The starting design was an antibody Fv modelled against a PqqD family protein from Priestia, lying across the target's helices and the neighbouring strands. All structures and effects on binding were computed predictions, not measurements.

Target sequence: MKQFIRNQDMEAVQLDSEWVILNTEAYTVTKINELGGCCWSLLENPCTIPSLIKSLQTDYHIEDELSFEDMESFLSELIKYGLIDYAN

Starting design: VH: EVQLVQSGAEVKKPGSSVKVSCKASGYTGTYQYLHWVRQAPGQGLEWIGEIHPLTGPANYNQKFKDRATLTVDKSTSTAYMELSSLRSEDTAVYYCARDGNPFITIYSSGIWGQGTLVTVSS VL: DIQMTQSPSSVSASVGDRVTITCKASQGIINLLAWYQQKPGKSPKLLIYAASTRQSGVPSRFSDSGSGTDFTLTISSLQPEDFATYFCQQSLLKLLTFGGGTKVEIK

Predicted structure:
């Protein structure tokens, strides 16, 4: 299974209920919500998509299940902005 | 897959109130703000406010702060926008909308309700 | 509040034309700009977000350039289905603001 890890050179700044990640080389700002922030914290270590979804279901009140496709899309966007990369 | 379904069109008299509903199907967006936006005939888009569906804090455009009330009934996954003291210039299509991505808060509404026409006339 | 000034207010164009629409923010918004298309009687449709990211299913003839305060939506070769009104929107601040719109009409 593919594993993902955050770029250790990137930090998120929390503003209210949002997290803001600045990539000064790409001149981009990425804002993420509470669920994205949880993923960002977990991605300090290598994670798989199923493990991220399981962690969110365990730690957050989610009445609908998040899809694999939703998580895959999110992680692909973070890769696009240079914020995370493949760990393996 | 995710749809926002709004209540039907309404005709109201000046001075009355209207309450528009917006129900999510599929993923309810528990951690995503739901936005309310209106559009008067032939006019642009005007943001009314937003509400967090889990915790319930609402933020309002100052123009509407003393007439608009945003609420969520968590048990039915239904959001409501109530506008009081209606005037003829409140005639508009009212939309609920939210970000299509459950994780990224870009405030770019990728999922829109079908709109609710509210006509205020005497 | 961040004011979004959109120009022109309307443009008459023919199928195949290159159409450009500009949007100027009253202060810097980095890359946090979105573009919407709206046809009469329909909900707005998201085209582009984060200044340069096309929404899934949006044709490649739609593109954005710019950052900071000045942004341009380009339709490289106008198609019959592209006659619509276009809005920009800033997403840096929670108090969302939209441009006044640009109506693209058949010449």
């Amino acid at each position: 299974m593919k594993q993902f890890i955050r770029n250790q050179d990137m930090e998120a700044v929390q503003l209210d209920s949002e997290w803001v990640i600045l990539n000064t080389e790409a001149y981009t700002v990425t804002k993420i919500n509470e669920l994205g922030g949880c993923c960002w914290s977990l991605l300090e270590n290598p994670c798989t998509i199923p493990s991220l979804i399981k962690s969110l279901q365990t730690d957050y009140h989610i009445e609908d299940e998040l899809s694999f496709e939703d998580m895959e899309s999110f992680l692909s966007e973070l890769i696009k902005y240079g914020l995370i990369d493949y760990a393996n | 897959e995710v749809q926002l379904v709004q209540s039907g069109a309404e005709v109201k008299k000046p001075g009355s109130s209207v309450k528009v509903s917006c129900k999510a199907s599929g993923y309810t967006g528990t951690y995503q703000y739901l936005h309310w936006v209106r559009q008067a005939p032939g006019q642009g888009l005007e943001w009314i406010g937003e509400i967090h569906p889990l915790t319930g804090p609402a933020n309002y455009n100052q123009k509407f702060k003393d007439r608009a009330t945003l609420t969520v009934d968590k048990s039915t996954s239904t959001a409501y926008m109530e506008l009081s003291s209606l005037r003829s210039e409140d005639t508009a299509v009212y939309y609920c909308a939210r970000d299509g991505n459950p994780f990224i808060t870009i405030y770019s509404s990728g999922i829109w309700g079908q709109g609710t026409l509210v006509t205020v006339s005497s | 509040d961040i004011q979004m000034t959109q120009s022109p207010s309307s443009v008459s164009a023919s199928v195949g034309d290159r159409v450009t629409i500009t949007c100027k923010a009253s202060q810097g918004i980095i890359n946090l700009l979105a573009w919407y298309q709206q046809k009469p009687g329909k909900s707005p449709k998201l085209l582009i977000y984060a200044a340069s990211t096309r929404q899934s299913g949006v044709p490649s003839r739609f593109s954005d350039s710019g950052s900071g305060t000045d942004f341009t939506l380009t339709i490289s070769s106008l198609q019959p289905e592209d006659f619509a009104t276009y809005f920009c929107q800033q997403s840096l601040l929670k108090l969302l603001t939209f441009g006044g719109g640009t109506k693209v009409e058949i010449k």

Binder residues carry the prefix H: (heavy chain) or L: (light chain) and are numbered sequentially along each chain; unprefixed residues belong to the target.

CDR-H3 formed the centre of the interface. H:Phe103 sat in a largely hydrophobic pocket that included Leu35, Leu56, Met71 and Phe74, while the loop's backbone hydrogen-bonded to Lys31 and Asn33. On one flank, H:Tyr31 rested against Glu34, Leu35 and Tyr60. On the other, the light chain met the strand around Val29 and the helix bearing Glu77, Lys80 and Tyr81.

## Variant 1

The binder carrying L:A51Y was predicted to outperform the starting design. The alanine had made no stable contact, whereas the tyrosine lay against Thr28 and Tyr81, hydrogen-bonded to the Val29 backbone, and bonded to Lys80 through its own backbone. A ring with a polar tip apparently suited this strand edge, outweighing contacts lost by L:Asn31 and H:Thr105. The replacement was kept.

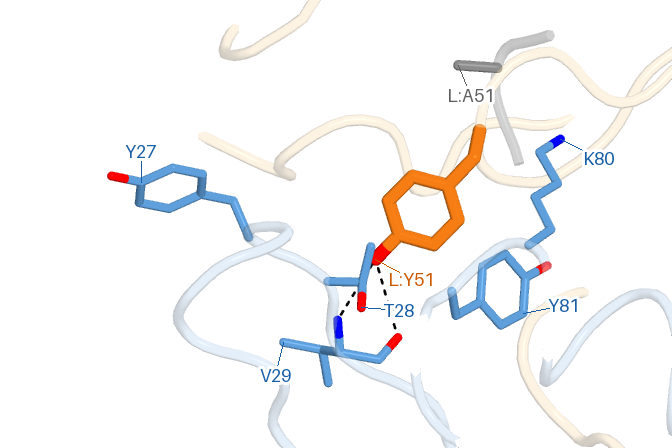
L:A51Y near Thr28, Val29 and Tyr81, with the old binder laid onto the new pose (old side chain gray, new orange, target residues blue). Dashes in these pictures mark polar contacts in a single prediction; a bond that most other predictions lack is treated as absent in the text.

## Variant 2

The H:H52V and L:I30L variant was predicted to bind about as well as the best design so far, and was not adopted. Leucine preserved the light chain's contact with Val29. Valine gave up the histidine's hydrogen bond to Glu34, suggesting that this bond was dispensable.

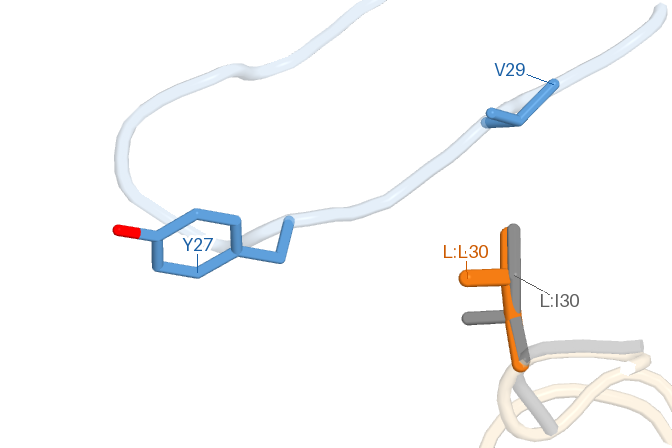
L:I30L beside Tyr27 and Val29.

## Variant 3

Paired with H:I106D, H:H52V again matched the best design so far in predicted binding. The Glu34 bond disappeared as before, and aspartate, like isoleucine, only grazed Lys31, forming no salt bridge. Neither replacement was kept.

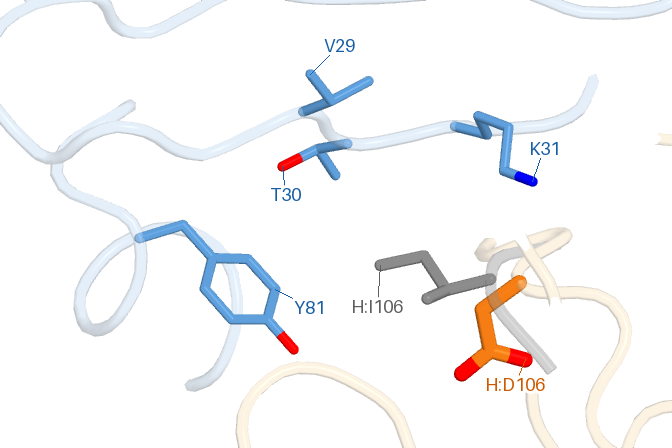
H:I106D near Val29, Thr30, Lys31 and Tyr81.

## Variant 4

Once L:L92F and L:K94E were introduced, predicted binding weakened, and both were dropped. The backbone hydrogen bond from L:Leu92 to Lys31 was lost, as was the bond from H:His52 to Glu34. L:Lys94 had lain near Asp16 and Glu18, so reversing its charge may also have been unfavorable.

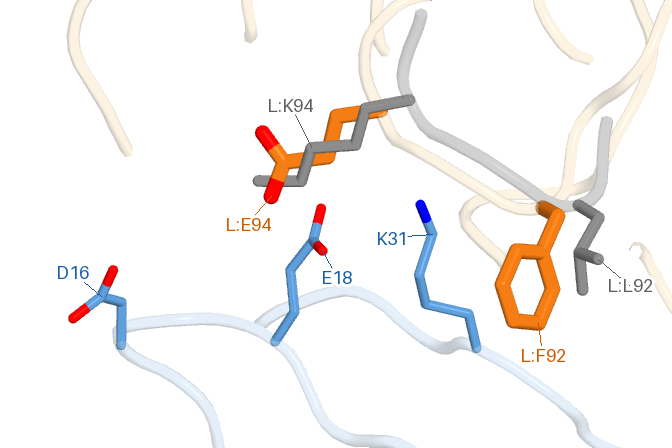
L:L92F and L:K94E with Asp16, Glu18 and Lys31.

## Variant 5

The binder carrying H:Y31R and L:Y51F was predicted to fall far short of the best design so far and was discarded. The replacements removed the ring lying on Leu35 and Tyr60 and the hydroxyl that had presumably bonded to Val29. The complex could not be placed reliably, leaving the cause unresolved.

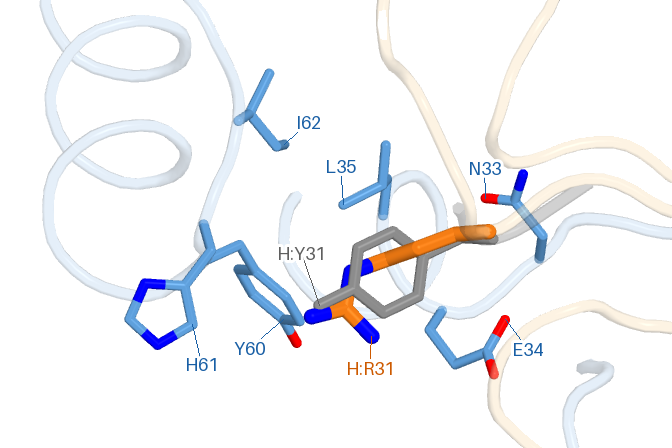
H:Y31R near Glu34, Leu35 and Tyr60, with the variant laid onto the earlier design's pose.

## Variant 6

The H:Y31K variant was predicted to bind far worse and was rejected. Tyrosine had covered Glu34, Leu35, Tyr60 and Ile62, with its backbone bonded to Asn33; lysine touched only Leu35. Despite the nearby Glu34, this patch seemed to favor a broad ring over a flexible, positively charged side chain.

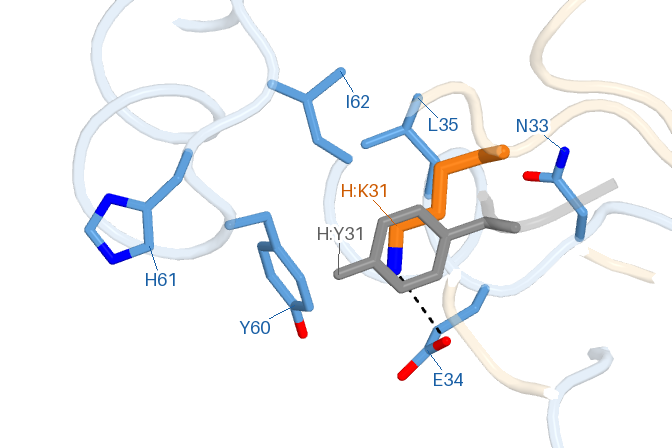
H:Y31K among Asn33, Glu34, Leu35, Tyr60 and Ile62.

## Variant 7

Together, L:Y49R and L:S52R ranked far below the best design so far in predicted binding and were not retained. L:Arg49 formed a salt bridge with Glu77 in place of the tyrosine's packing and hydrogen bond, while L:Arg52 merely brushed Lys80. The heavy chain also lost contacts with Glu34. Charge pairing apparently failed to offset these changes.

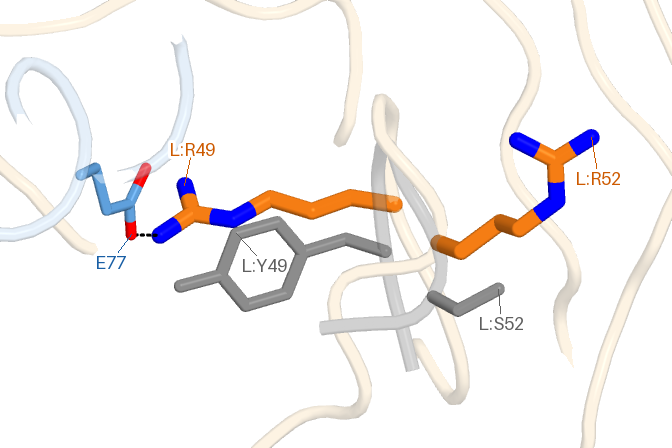
L:Y49R and L:S52R with Glu77.

## Variant 8

With H:T105I and L:T53N introduced, the Fv became a tighter predicted binder, and both were carried forward. H:Ile105 kept the backbone bond to Lys31 and extended its packing to Glu18, Ile32 and Asn33, as a larger nonpolar side chain could. L:Asn53 hydrogen-bonded to Tyr81 as well as Lys80. Either replacement could have supplied the gain.

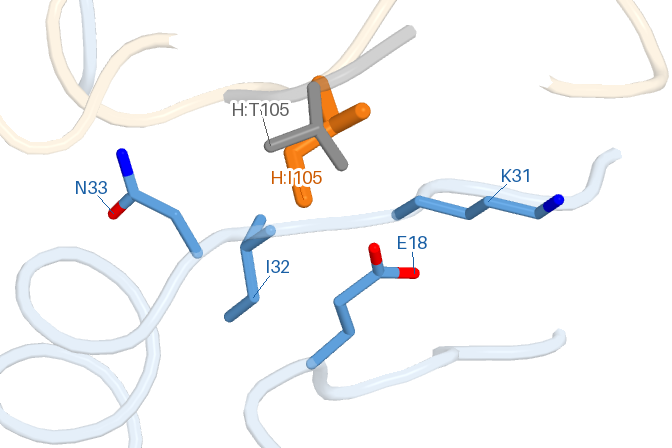
H:T105I with Glu18, Lys31, Ile32 and Asn33.

## Variant 9

The binder carrying H:F103I and L:N53K was predicted to perform far worse than the best design so far and was set aside. Its placement was too uncertain for contacts to be assigned. Beta-branched isoleucine may have fitted the pocket poorly, or lysine may have been repelled by Lys80.

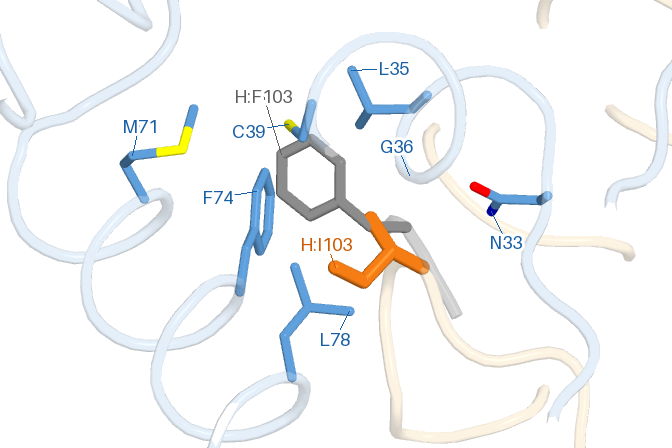
H:F103I with Leu35, Cys39, Met71 and Phe74.

## Variant 10

The L:I30A and L:N31G variant bound far worse in the prediction and was dropped. Neither original residue had appreciable contact by this stage, so local contacts explained little. Heavy-chain packing changed around Glu34 and Leu66, hinting at an indirect effect, perhaps through a more flexible CDR-L1.

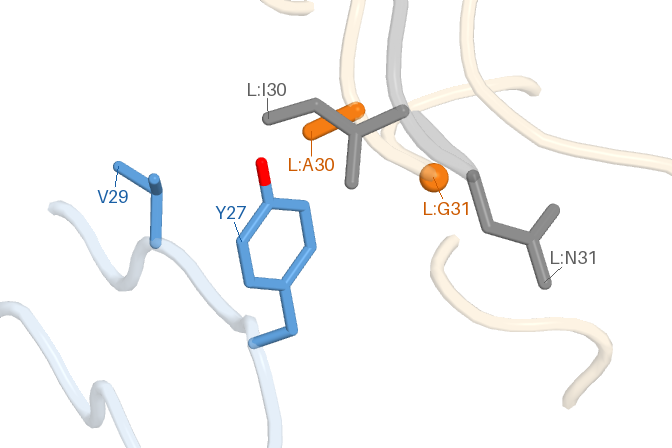
L:I30A and L:N31G near Tyr27 and Val29.

## Variant 11

The combination of H:G29F and H:I105V stood far below the best design so far in computed binding and was rejected. The shorter valine no longer reached Glu18, and H:Phe29 made no lasting target contact. Nearby, H:Tyr31 lost its packing against Glu34 and Leu35, possibly because replacing glycine distorted CDR-H1, although the two effects could not be separated.

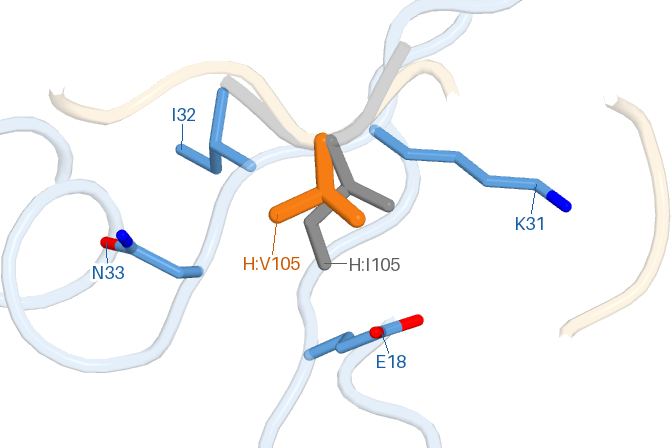
H:I105V beside Glu18, Lys31, Ile32 and Asn33.

## Variant 12

Introducing L:I30F and L:K94N produced a weaker predicted binder, which was not kept. L:Phe30 gained packing against Leu22, Tyr27 and Val29, but L:Tyr51 lost its hydrogen bond to Val29. L:Asn94 remained marginal to Glu18. Either the lost bond or the removal of a positive charge near this acid may have outweighed the added packing.

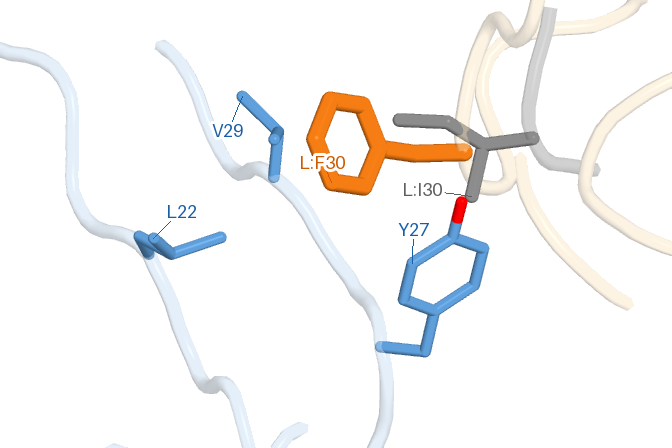
L:I30F with Leu22, Tyr27 and Val29.

## Variant 13

The binder carrying H:P102A and H:I106S was predicted to outperform the best design so far and succeeded it. Alanine retained proline's backbone bond to Asn33 and its contact with Asp70, and neither H:Ile106 nor H:Ser106 steadily engaged the target. The contacts therefore did not explain the gain, which might have reflected a less strained CDR-H3.

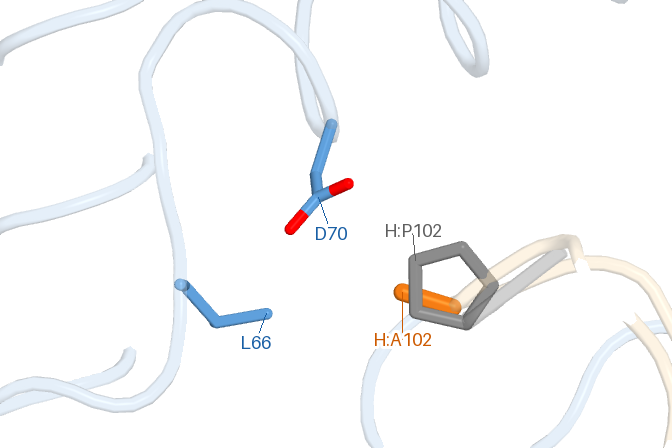
H:P102A near Leu66 and Asp70.

## Variant 14

The H:F103W and L:Y51T variant was predicted to bind far worse and was discarded. Tryptophan occupied the pocket but lost contact with Leu66 and Asp70, threonine reproduced none of the tyrosine's contacts, and the binder shifted on the target. Both excess bulk in the pocket and the missing light-chain ring were plausible causes.

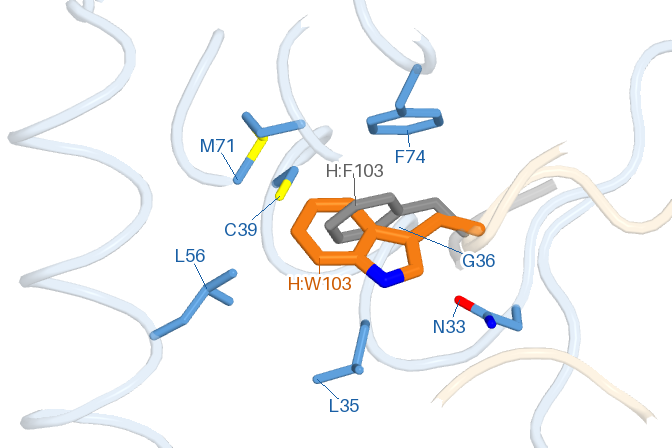
H:F103W among Leu35, Cys39, Leu56, Met71 and Phe74.

## Variant 15

The pair H:T28H and H:I105L ranked about level with the best design so far in predicted binding and was not adopted. H:His28 only skirted Asp70. Leucine reproduced all of isoleucine's contacts, suggesting that either branching pattern fitted there.

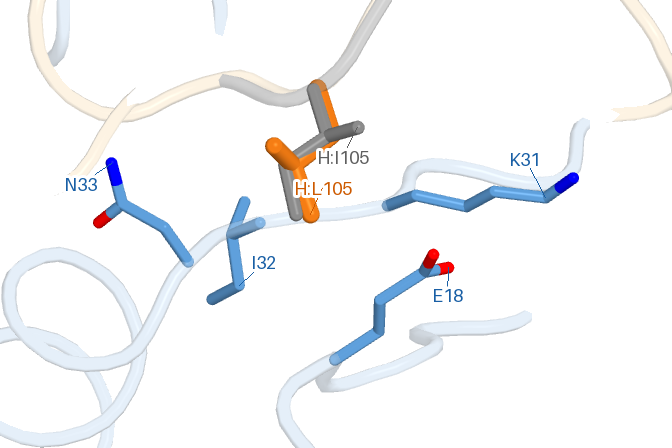
H:I105L with Glu18, Lys31, Ile32 and Asn33.

## Variant 16

Once H:F103M was introduced, predicted binding was neither tighter nor weaker, and phenylalanine was retained. Methionine lost contact with Cys39, Leu56 and Asp70 but kept the Asn33 backbone bond and the packing against Leu35, Gly36, Leu66, Met71 and Phe74. The pocket thus appeared not to require an aromatic ring.

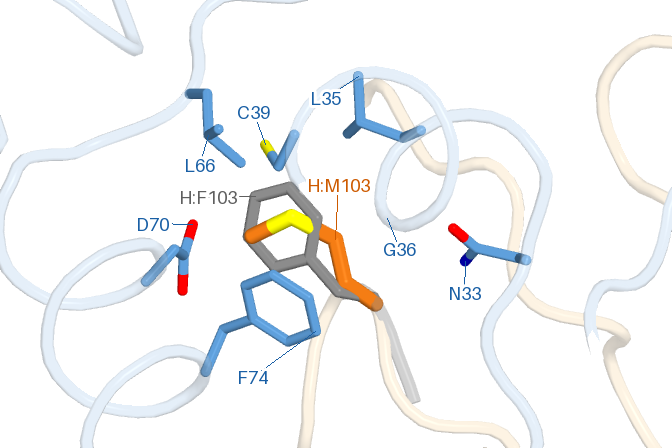
H:F103M among Asn33, Leu35, Leu66 and Phe74.

## The resulting design

The best design overall was variant 13, which combined L:A51Y, L:T53N, H:P102A, H:T105I and H:I106S. It was predicted to bind far better than the starting design, through a confidently modelled interface.

Final design: VH: EVQLVQSGAEVKKPGSSVKVSCKASGYTGTYQYLHWVRQAPGQGLEWIGEIHPLTGPANYNQKFKDRATLTVDKSTSTAYMELSSLRSEDTAVYYCARDGNAFIISYSSGIWGQGTLVTVSS VL: DIQMTQSPSSVSASVGDRVTITCKASQGIINLLAWYQQKPGKSPKLLIYAYSNRQSGVPSRFSDSGSGTDFTLTISSLQPEDFATYFCQQSLLKLLTFGGGTKVEIK

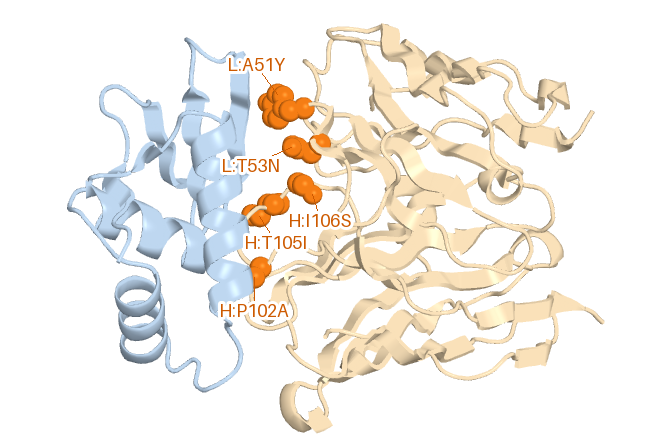
The final complex, with the target pale blue, the binder pale orange and side chains that differ from the start as orange spheres.

The predictions favored a CDR-H3 whose backbone bonded to Lys31 and Asn33, with H:Phe103 or methionine in the hydrophobic pocket and H:Ile105 or leucine alongside. Alanine and serine were favored as a pair at H:102 and H:106. The flanks were best served by tyrosines at H:31, L:49 and L:51, combining packing with hydrogen bonding, and by a neutral polar residue at L:53 facing Lys80 and Tyr81.

The clearest change to avoid was lysine at H:31. On the weaker evidence of paired replacements, the predictions also disfavored isoleucine or tryptophan in the pocket, added positive charge around CDR-L2, loss of L:Lys94, trimmed CDR-L1 side chains, and a bulky H:29 combined with a shortened H:105.